The patch of target surface covered by the binder was a mixed one: a greasy helical face, a scatter of arginines, and a strand edge flanked by glycine-rich loops. The target was a ROK family protein from Bifidobacterium, and the sequence shown may be only one domain of it. The binder was an 89-residue minibinder made of three helices. Every structure and binding outcome described here was computed, not measured.

Target sequence: LEPNASFIYLSTDVGIGGAVVRGGHVEIGDHGFGGELGHVSVELRGPVCRCGRRGCLETYAGRRAMVESAGIASGSAAARRESINELIERWRDGDVKAAAVVDKAIEAMVSAIASAINICDVDTVMLGGVWSQFGPEIASHMQGMMRRQVLGYPEVRAKVLMADVTSKPALIGSAAIGLRRFIDNPMRFVSTD

Starting binder sequence: SKKEKKAKKKLVKLMIKLLYAEVDALEFIEDGNDEKDKKKYKKKKDKVEKLYDKVMDFIENNDGVEDLLSGEKRSLLSALIVAYDIIMN

A model of the two together, with the target as the first chain:
């Protein structure tokens, strides 16, 4: 990637972390909520999200959500990072319930990402978090699924990459710039209560 | 609530510690030192990983605390998660 690259970053952890990078700069929004793709609704009548909406991407594709949906753990146990290991194991073994949960999470990811591409007109997507543990084919699978969901297709061709195979100087530079803006006055985060 | 304010403040303090560790590691990489001094780079990555684990452990043990963050603080958390993925991969 070039230092001035544009991309959407989505990382699945307990919930969904997201960022939109345009021209090498993270788009943080007027209030700091830029790139909150985890709270894009992919199902109007979907599960209640703690944010107050229904059907947020996070309720399908967050680590806790997937682990709970598969019946592996709940609450704090489902939030633990290692909880995904059992889901991945069952998924690899062909367990029907695990497959259904992962398939739904992928479907939700594709819907939310395609929406983000259509809104932001950025065609490169970096996947992080638990998705690297599901194997390299996950990215190409999602890429194929969203092909015709991108309004500009075939002129705009979504490119979905795993973060762990595309470590590039541009990503490092963008991350460093993105973080440095917070160092100038870090005490403002602590002192206001 | 008072409990919520205390939890939020603790999370933010951990986030700031992680912020400094991640910037240190990223600057080390930007200078090309990650290839030149692999032992020192591993030490920086270990520090980042340890602090990241503390942030995530706190979130995992304090259900919903991340939802209490203001927009600027949520932006910081998102940036920290992205930077972690970039540094560790």
């Amino acid at each position: 990637l070039e230092p001035n690259a544009s991309f959407i970053y989505l990382s699945t952890d307990v919930g969904i972390g997201g960022a939109v990078v345009r021209g090498g700069h993270v788009e943080i929004g007027d209030h700091g909520f830029g790139g909150e793709l985890g709270h894009v609704s992919v199902e109007l009548r979907g599960p209640v999200c703690r944010c107050g909406r229904r059907g947020c991407l996070e309720t399908y594709a967050g680590r806790r959500a997937m682990v709970e949906s598969a019946g592996i753990a709940s609450g704090s146990a489902a939030a633990r990072r290692e909880s995904i290991n059992e889901l991945i194991e069952r998924w690899r073994d062909g367990d029907v319930k695990a497959a259904a949960v992962v398939d739904k999470a992928i479907e939700a990811m594709v819907s939310a990402i395609a929406s983000a591409i259509n809104i932001c007109d950025v065609d490169t997507v970096m996947l992080g978090g638990v998705w690297s543990q599901f194997g390299p084919e996950i990215a190409s699978h999602m890429q194929g699924m969203m092909r015709r969901q991108v309004l500009g297709y075939p002129e705009v061709r979504a490119k979905v990459l795993m973060a762990d195979v595309t470590s590039k100087p541009a990503l490092i530079g963008s991350a460093a710039i993105g973080l440095r803006r917070f160092i100038d006055n870090p005490m403002r985060f602590v002192s206001t209560d | 609530s008072k409990k919520e304010k205390k939890a939020k403040k603790k999370l933010v303090k951990l986030m700031i510690k992680l912020l400094y560790a991640e910037v240190d590691a990223l600057e080390f990489i930007e200078d090309g030192n990650d290839e030149k001094d692999k032992k020192k780079y591993k030490k920086k990555k270990d520090k980042v990983e340890k602090l990241y684990d503390k942030v995530m452990d706190f979130i995992e043990n304090n259900d919903g605390v991340e939802d209490l963050l203001s927009g600027e603080k949520r932006s910081l958390l998102s940036a920290l998660i992205v930077a972690y993925d970039i540094i560790m991969n």

In the starting model, binder helix 1 laid V12, I16, L19, V23, L26 and I29 along the target's greasy face, which included I172, A175, A176, L179, F182, I183, P186 and F189. Binder E27 and E30 paired with target R180. Binder helix 2 was largely polar: Y52 bonded to target D13, while D53, D57 and E60 faced target arginines, among them R81. Binder D63, in the loop that followed, paired with target R50 and R64. Binder helix 3 mixed both styles, with R74 meeting target F33 and E36, L76 against F182, A83 against L179, D85 beside Y9 and S11, and I86 against L171 and I172.

Each mutant below was built on the template, meaning the best design up to that point. A mutant became the new template only if its predicted binding was better.

## Trial 1: R74T

The replacement R74T, on binder helix 3, was predicted to be neutral, and the template stayed as it was. R74 had rested on target F33 and formed a salt bridge with target E36. T74 lost both and made only slight contact with target H39 and R50. Elsewhere, binder E66 gained a salt bridge with target R64, which may have offset part of the loss.

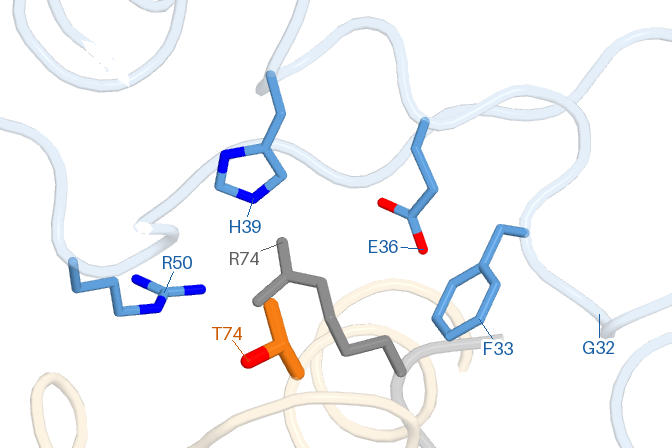
R74T beside target residues G32, F33, E36, H39 and R50, with the old side chain in gray, the new one in orange and the target in blue. The close-ups each come from a single predicted structure, whose polar contacts are dashed; a bond that most other predictions lack is treated as absent in the text.

## Trial 2: Y20E

Y20E, on binder helix 1, was also predicted to be neutral, so the template was unchanged. Y20 had leaned on target I183, while E20 hardly reached it. Swapping an aromatic ring for a charge would normally hurt at a greasy contact, so the original contact probably contributed little. New polar contacts from binder E60 and E66 to target S76 and R64 may also have helped.

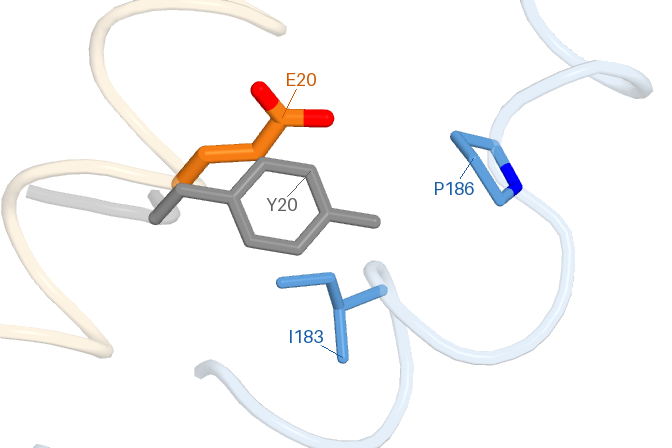
Y20E beside target residues I183 and P186.

## Trial 3: S78N

The replacement S78N, on binder helix 3, was predicted to be beneficial, and this mutant became the template. S78 had made only slight contact with target G18 and E36. The side chain of N78 formed a hydrogen bond to the backbone of G18, and neighboring binder V82 also came to rest on G18. The longer, polar asparagine side chain probably suited this glycine-rich strand better than the short serine.

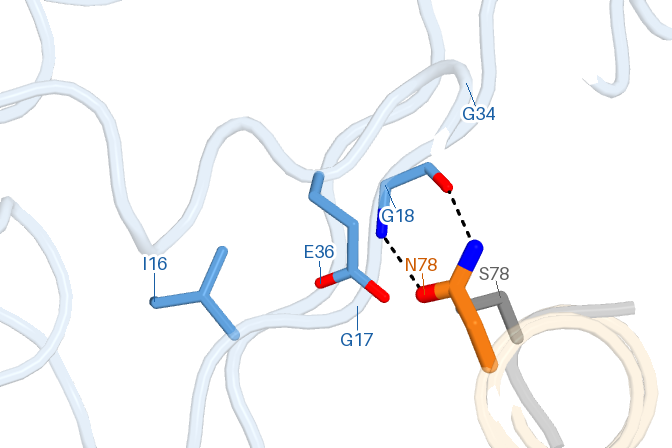
S78N beside target residues I16, G17, G18, G34 and E36.

## Trial 4: E49Q and A79L

Two replacements were made together, E49Q on binder helix 2 and A79L on helix 3, and predicted affinity barely moved. The template was kept. Neither E49 nor Q49 held a lasting contact with the target. L79 did reach more greasy surface than A79, settling against target V26, G178 and F182. Meanwhile, binder N78 swapped its bond to the G18 backbone for one to target E36, and binder S75 lost its bond to target R181. Those losses may have cancelled the new greasy contact.

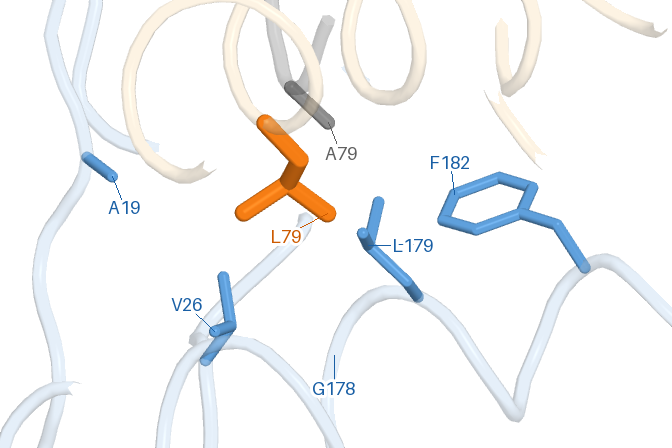
A79L beside target residues A19, V26, G178, L179 and F182.

## Trial 5: D63P and A79L

A79L was tried again, now with D63P in the loop after binder helix 2. The pair was predicted to be neutral, and the template remained. P63 could not carry the charge that had paired D63 with target R50, and it made only slight contact there. L79 again lay against target V26, G178 and F182, and N78 again turned from the G18 backbone to E36. A greasy gain may have balanced a lost salt bridge, but the two replacements were not separated.

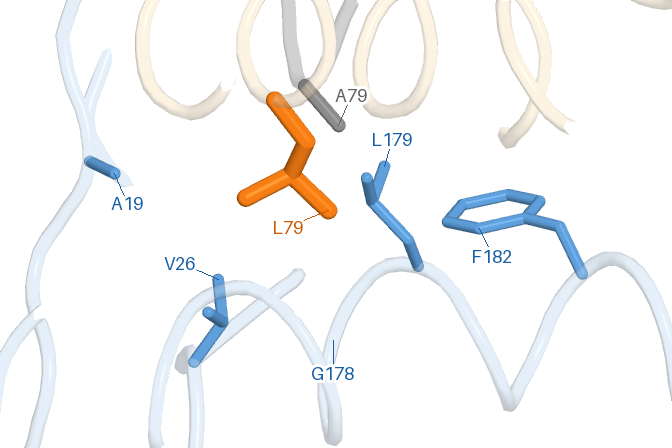
A79L beside target residues A19, V26, G178, L179 and F182, from the mutant that also carried D63P.

## Trial 6: M56Q

M56Q, on binder helix 2, was expected neither to help nor to hurt, and the template stayed. M56 had only grazed target D13, whereas Q56 formed a hydrogen bond to D13 and lay against target R81. On paper that looks like an improvement, and the contacts do not explain why none was predicted.

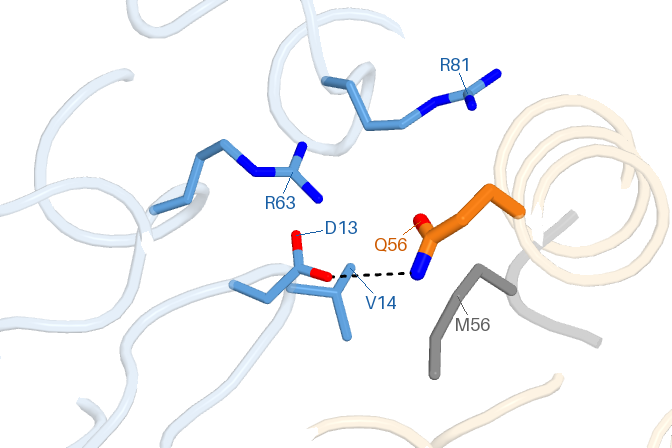
M56Q beside target residues D13, V14, R63 and R81.

## Trial 7: D85S

With D85S, near the end of binder helix 3, predicted affinity rose, and the mutant became the new template. D85 had bonded to target Y9 and S11 and to the backbone of G129. S85 kept the bonds to Y9 and S11 without bringing a negative charge. Since no positively charged target residue had been paired with D85, a small neutral side chain probably fitted this spot better.

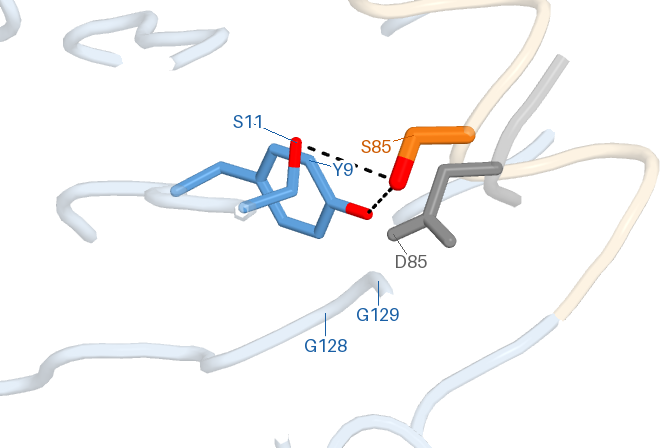
D85S beside target residues Y9, S11, G128 and G129.

## Trial 8: S85H

The same position was changed again, and S85H was predicted to be strongly deleterious, so the template was kept. H85 lost the contacts with target Y9 and S11 and bonded to target D13 instead. Binder E49 also lost its salt bridge with target R81, and E60 lost its own with R64. Histidine is much bulkier than serine, and its size was probably poorly tolerated here.

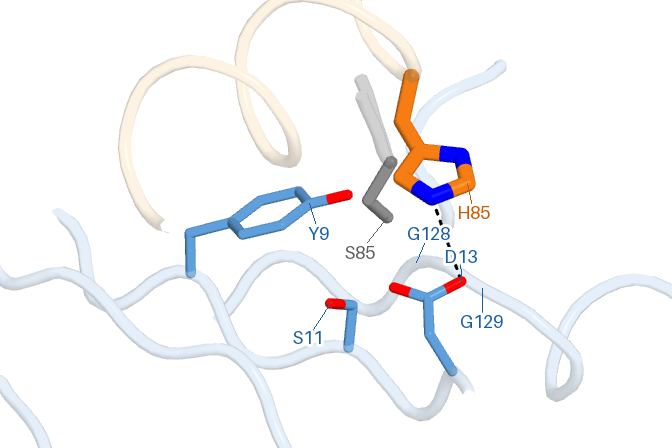
S85H beside target residues Y9, S11, D13, G128 and G129.

## Trial 9: L19V and I86W

L19V on binder helix 1 and I86W on helix 3 were made together, and predicted affinity fell sharply. The template did not change. V19 kept the contacts of L19 with target L179, F182 and I183. W86 kept L171 but gave up Y9 and I172 for K168. The whole binder shifted, and L26 and I29 lost some of their greasy contacts. The bulk of tryptophan may have forced the shift, though the pair was never split.

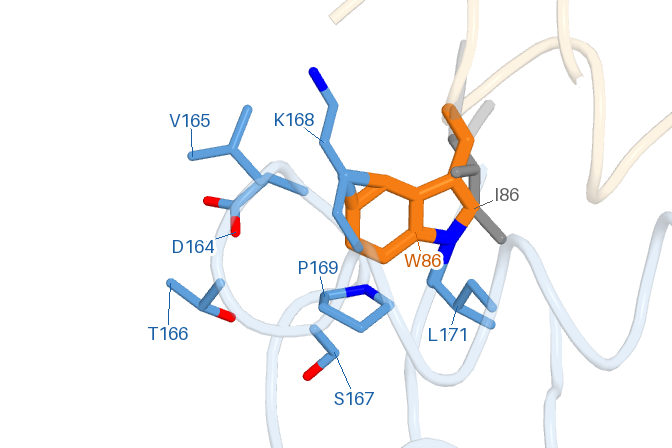
I86W beside target residues D164, V165, T166, S167, K168, P169 and L171, with the old binder laid onto the new pose.

## Trial 10: E60R and R74Q

This mutant combined E60R on binder helix 2 with R74Q on helix 3, and it was predicted to be deleterious. The template was retained. E60 had paired with target R64 and bonded to the backbone of S76, while R60 held no lasting contact. Q74 still rested on target F33 but lost the salt bridge with E36. Placing a positive charge near the target's arginines is a likely part of the problem, but the two replacements cannot be told apart.

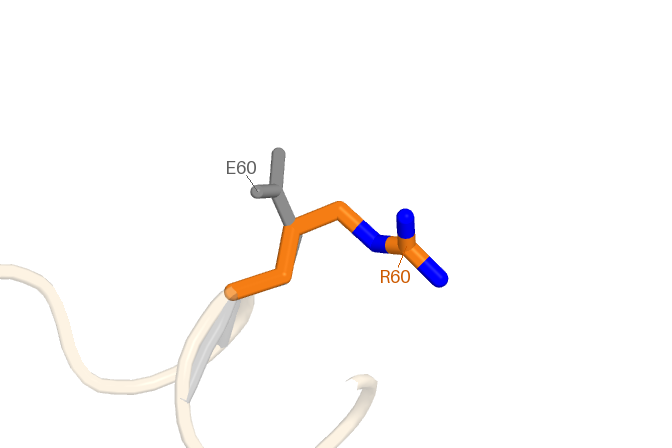
E60R with the old binder laid onto the new pose; no target residue was close enough to be drawn.

## Trial 11: A83W

A83W, on binder helix 3, was expected to hurt badly, and the template stayed in place. A83 had sat against target L179. W83 touched both L179 and A175, yet binder L19 lost its contact with L179, and L26 lost those with I172 and A176. The large ring probably took up room that neighboring greasy side chains had been using.

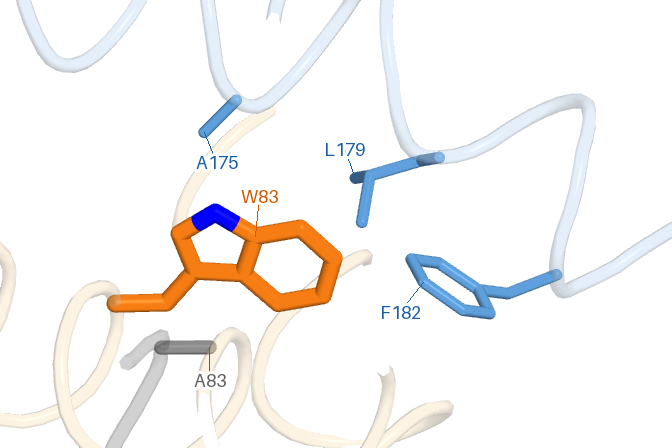
A83W beside target residues A175, L179 and F182.

## Trial 12: Y20F and I87L

Y20F on binder helix 1 and I87L on helix 3 left predicted affinity about level, and the template was not replaced. F20 kept the contact with target I183 and added P186. Position 87 made no lasting contact with the target before or after. Like Y20E, this result suggests that position 20 had little influence, although here it was changed alongside another residue.

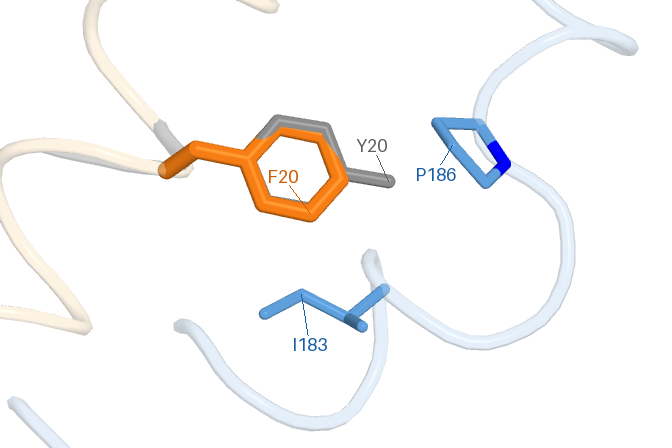
Y20F beside target residues I183 and P186.

## Trial 13: E30H and L76F

E30H on binder helix 1 and L76F on helix 3 were together predicted to be deleterious, leaving the template as it was. H30 lost the salt bridge with target R180, and nearby binder E27 lost its own with the same arginine. F76 kept target F182 and added F189. The lost charge pairing is a plausible cause, but the pair does not show which replacement did the harm.

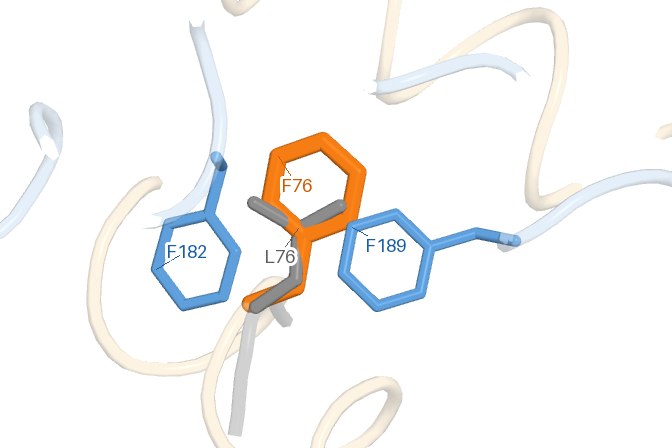
L76F beside target residues F182 and F189.

## Trial 14: E60D

E60D, on binder helix 2, was predicted to be neutral, so the template carried on. D60 kept the salt bridge with target R64 but lost the contacts E60 had made with S76. Aspartate is shorter but carries the same negative charge, which was probably what mattered most here.

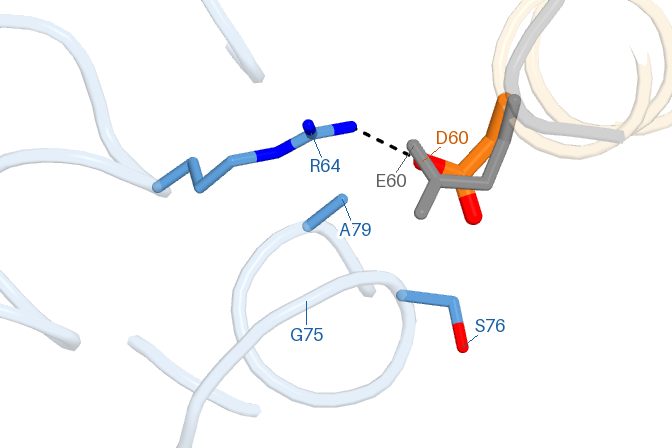
E60D beside target residues R64, G75, S76 and A79.

## Trial 15: V23L and D67Y

V23L on binder helix 1 and D67Y in the loop before helix 3 were made together and predicted to be beneficial, giving a new template. L23 kept target L179 and I183 and also touched R180. D67 had only brushed target R50, while Y67 lay against H39, R50 and C51. Both side chains offered more surface to the target, which may explain the gain, but their shares are unknown.

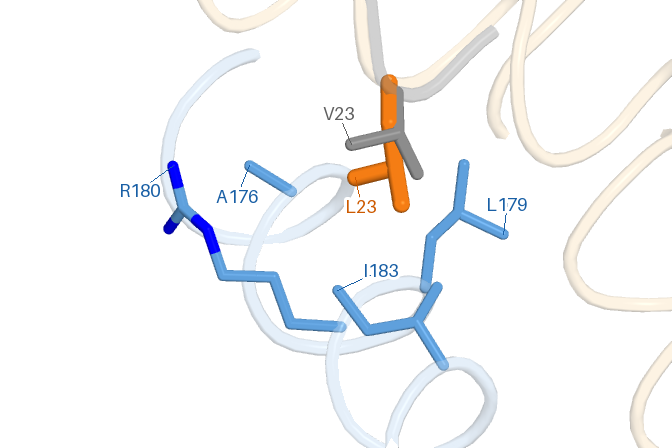
V23L beside target residues A176, L179, R180 and I183.

## Trial 16: L26I

L26I, on binder helix 1, made no clear difference to predicted affinity, and the template stood. I26 touched the same target residues as L26, namely I172, A175 and A176. The two side chains are equally greasy and similar in size, which fits the flat result.

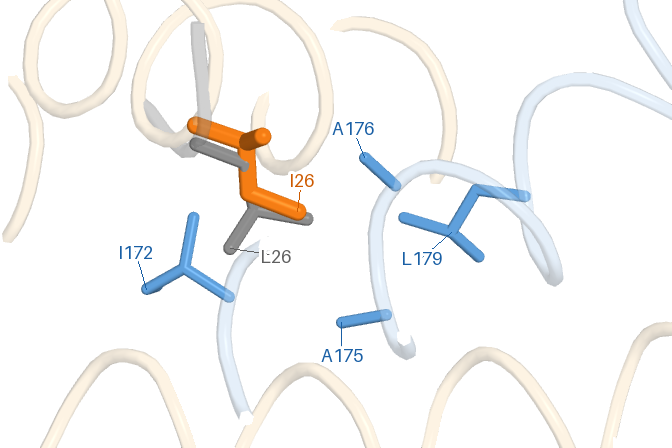
L26I beside target residues I172, A175, A176 and L179.

## Trial 17: L26I and A79L

L26I returned, this time with A79L on binder helix 3, and the pair was predicted to be beneficial. This mutant became the template. I26 again kept its contacts, while L79 lay against target V26, G178 and F182. Binder Y41 and K73 gained hydrogen bonds to target K168 and the backbone of F189. Because L26I alone had been neutral on this same template, the gain probably depended on A79L, by itself or in combination.

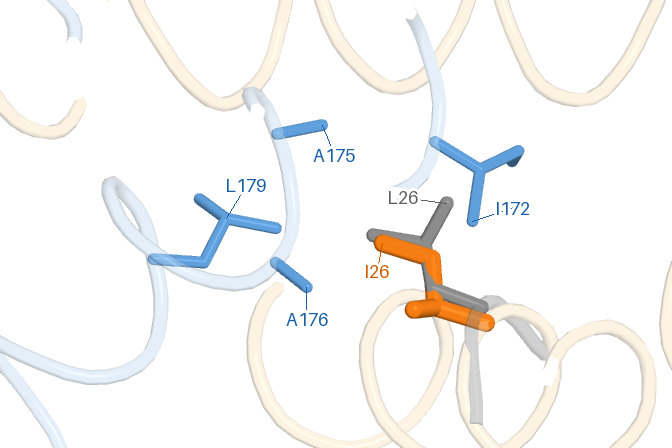
L26I beside target residues I172, A175, A176 and L179, from the mutant that also carried A79L.

## Trial 18: E30Q and D63P

E30Q on binder helix 1 and D63P in the loop after helix 2 were predicted to be neutral together, and the template was kept. Q30 had no charge to form a salt bridge, but it still bonded to target R180 and rested on I172. P63 lost the salt bridge with target R50. Binder Y67 gained bonds to target H39 and E58, which may have made up for that.

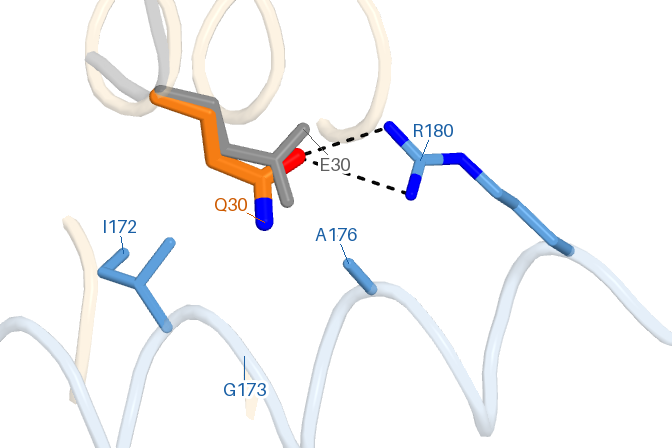
E30Q beside target residues I172, G173, A176 and R180.

## The final design

The best design was the mutant from trial 17, carrying S78N, D85S, V23L, D67Y, L26I and A79L. It was predicted to bind far better than the starting design.

Final binder sequence: SKKEKKAKKKLVKLMIKLLYAELDAIEFIEDGNDEKDKKKYKKKKDKVEKLYDKVMDFIENNDGVEYLLSGEKRSLLNLLIVAYSIIMN

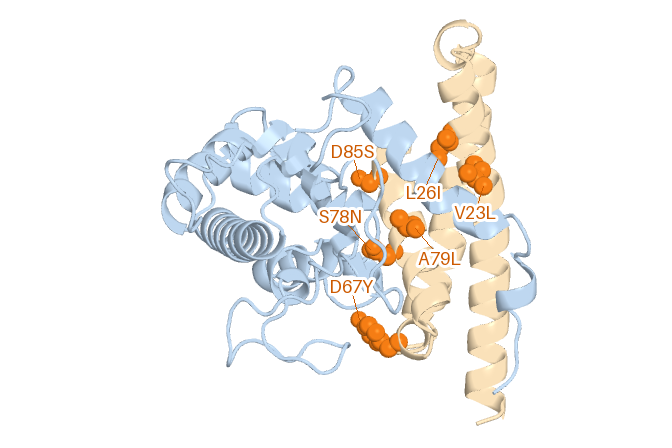
The whole final complex, with the target in pale blue, the binder in pale orange and the side chains that differ from the start as orange spheres.

## What this target wants from a binder

The predictions favored a greasy core, a rim of negative charge, and small or neutral polar side chains at the strand edge.

The core was carried by binder positions 12, 16, 19, 23, 26, 29, 76, 79, 83 and 86, set against the target's face from L171 to F189. Medium-sized greasy side chains suited most of it. Leucine and isoleucine were interchangeable at 26, and leucine at 23 and 79 appeared in improved designs, though always with a partner, and leucine at 79 had been neutral in two earlier pairs. Position 83 needed to stay small, since tryptophan there was strongly unfavorable. Tryptophan at 86 is also best avoided, with less certainty because it was tested in a pair.

On the rim, negative charge suited the target's arginines. At position 60, glutamate and aspartate performed alike, while arginine appeared in a worse pair. At 30, glutamate could give way to glutamine in a neutral pair, but histidine came with a loss. Not every charge mattered equally: proline at 63 was tolerated in two pairs. Tyrosine at 67 accompanied a gain.

At the strand edge, asparagine at 78 and serine at 85 were each favored on their own, while histidine at 85 was strongly unfavorable. Positions 20 and 56 seemed forgiving, and are weaker places to look for gains.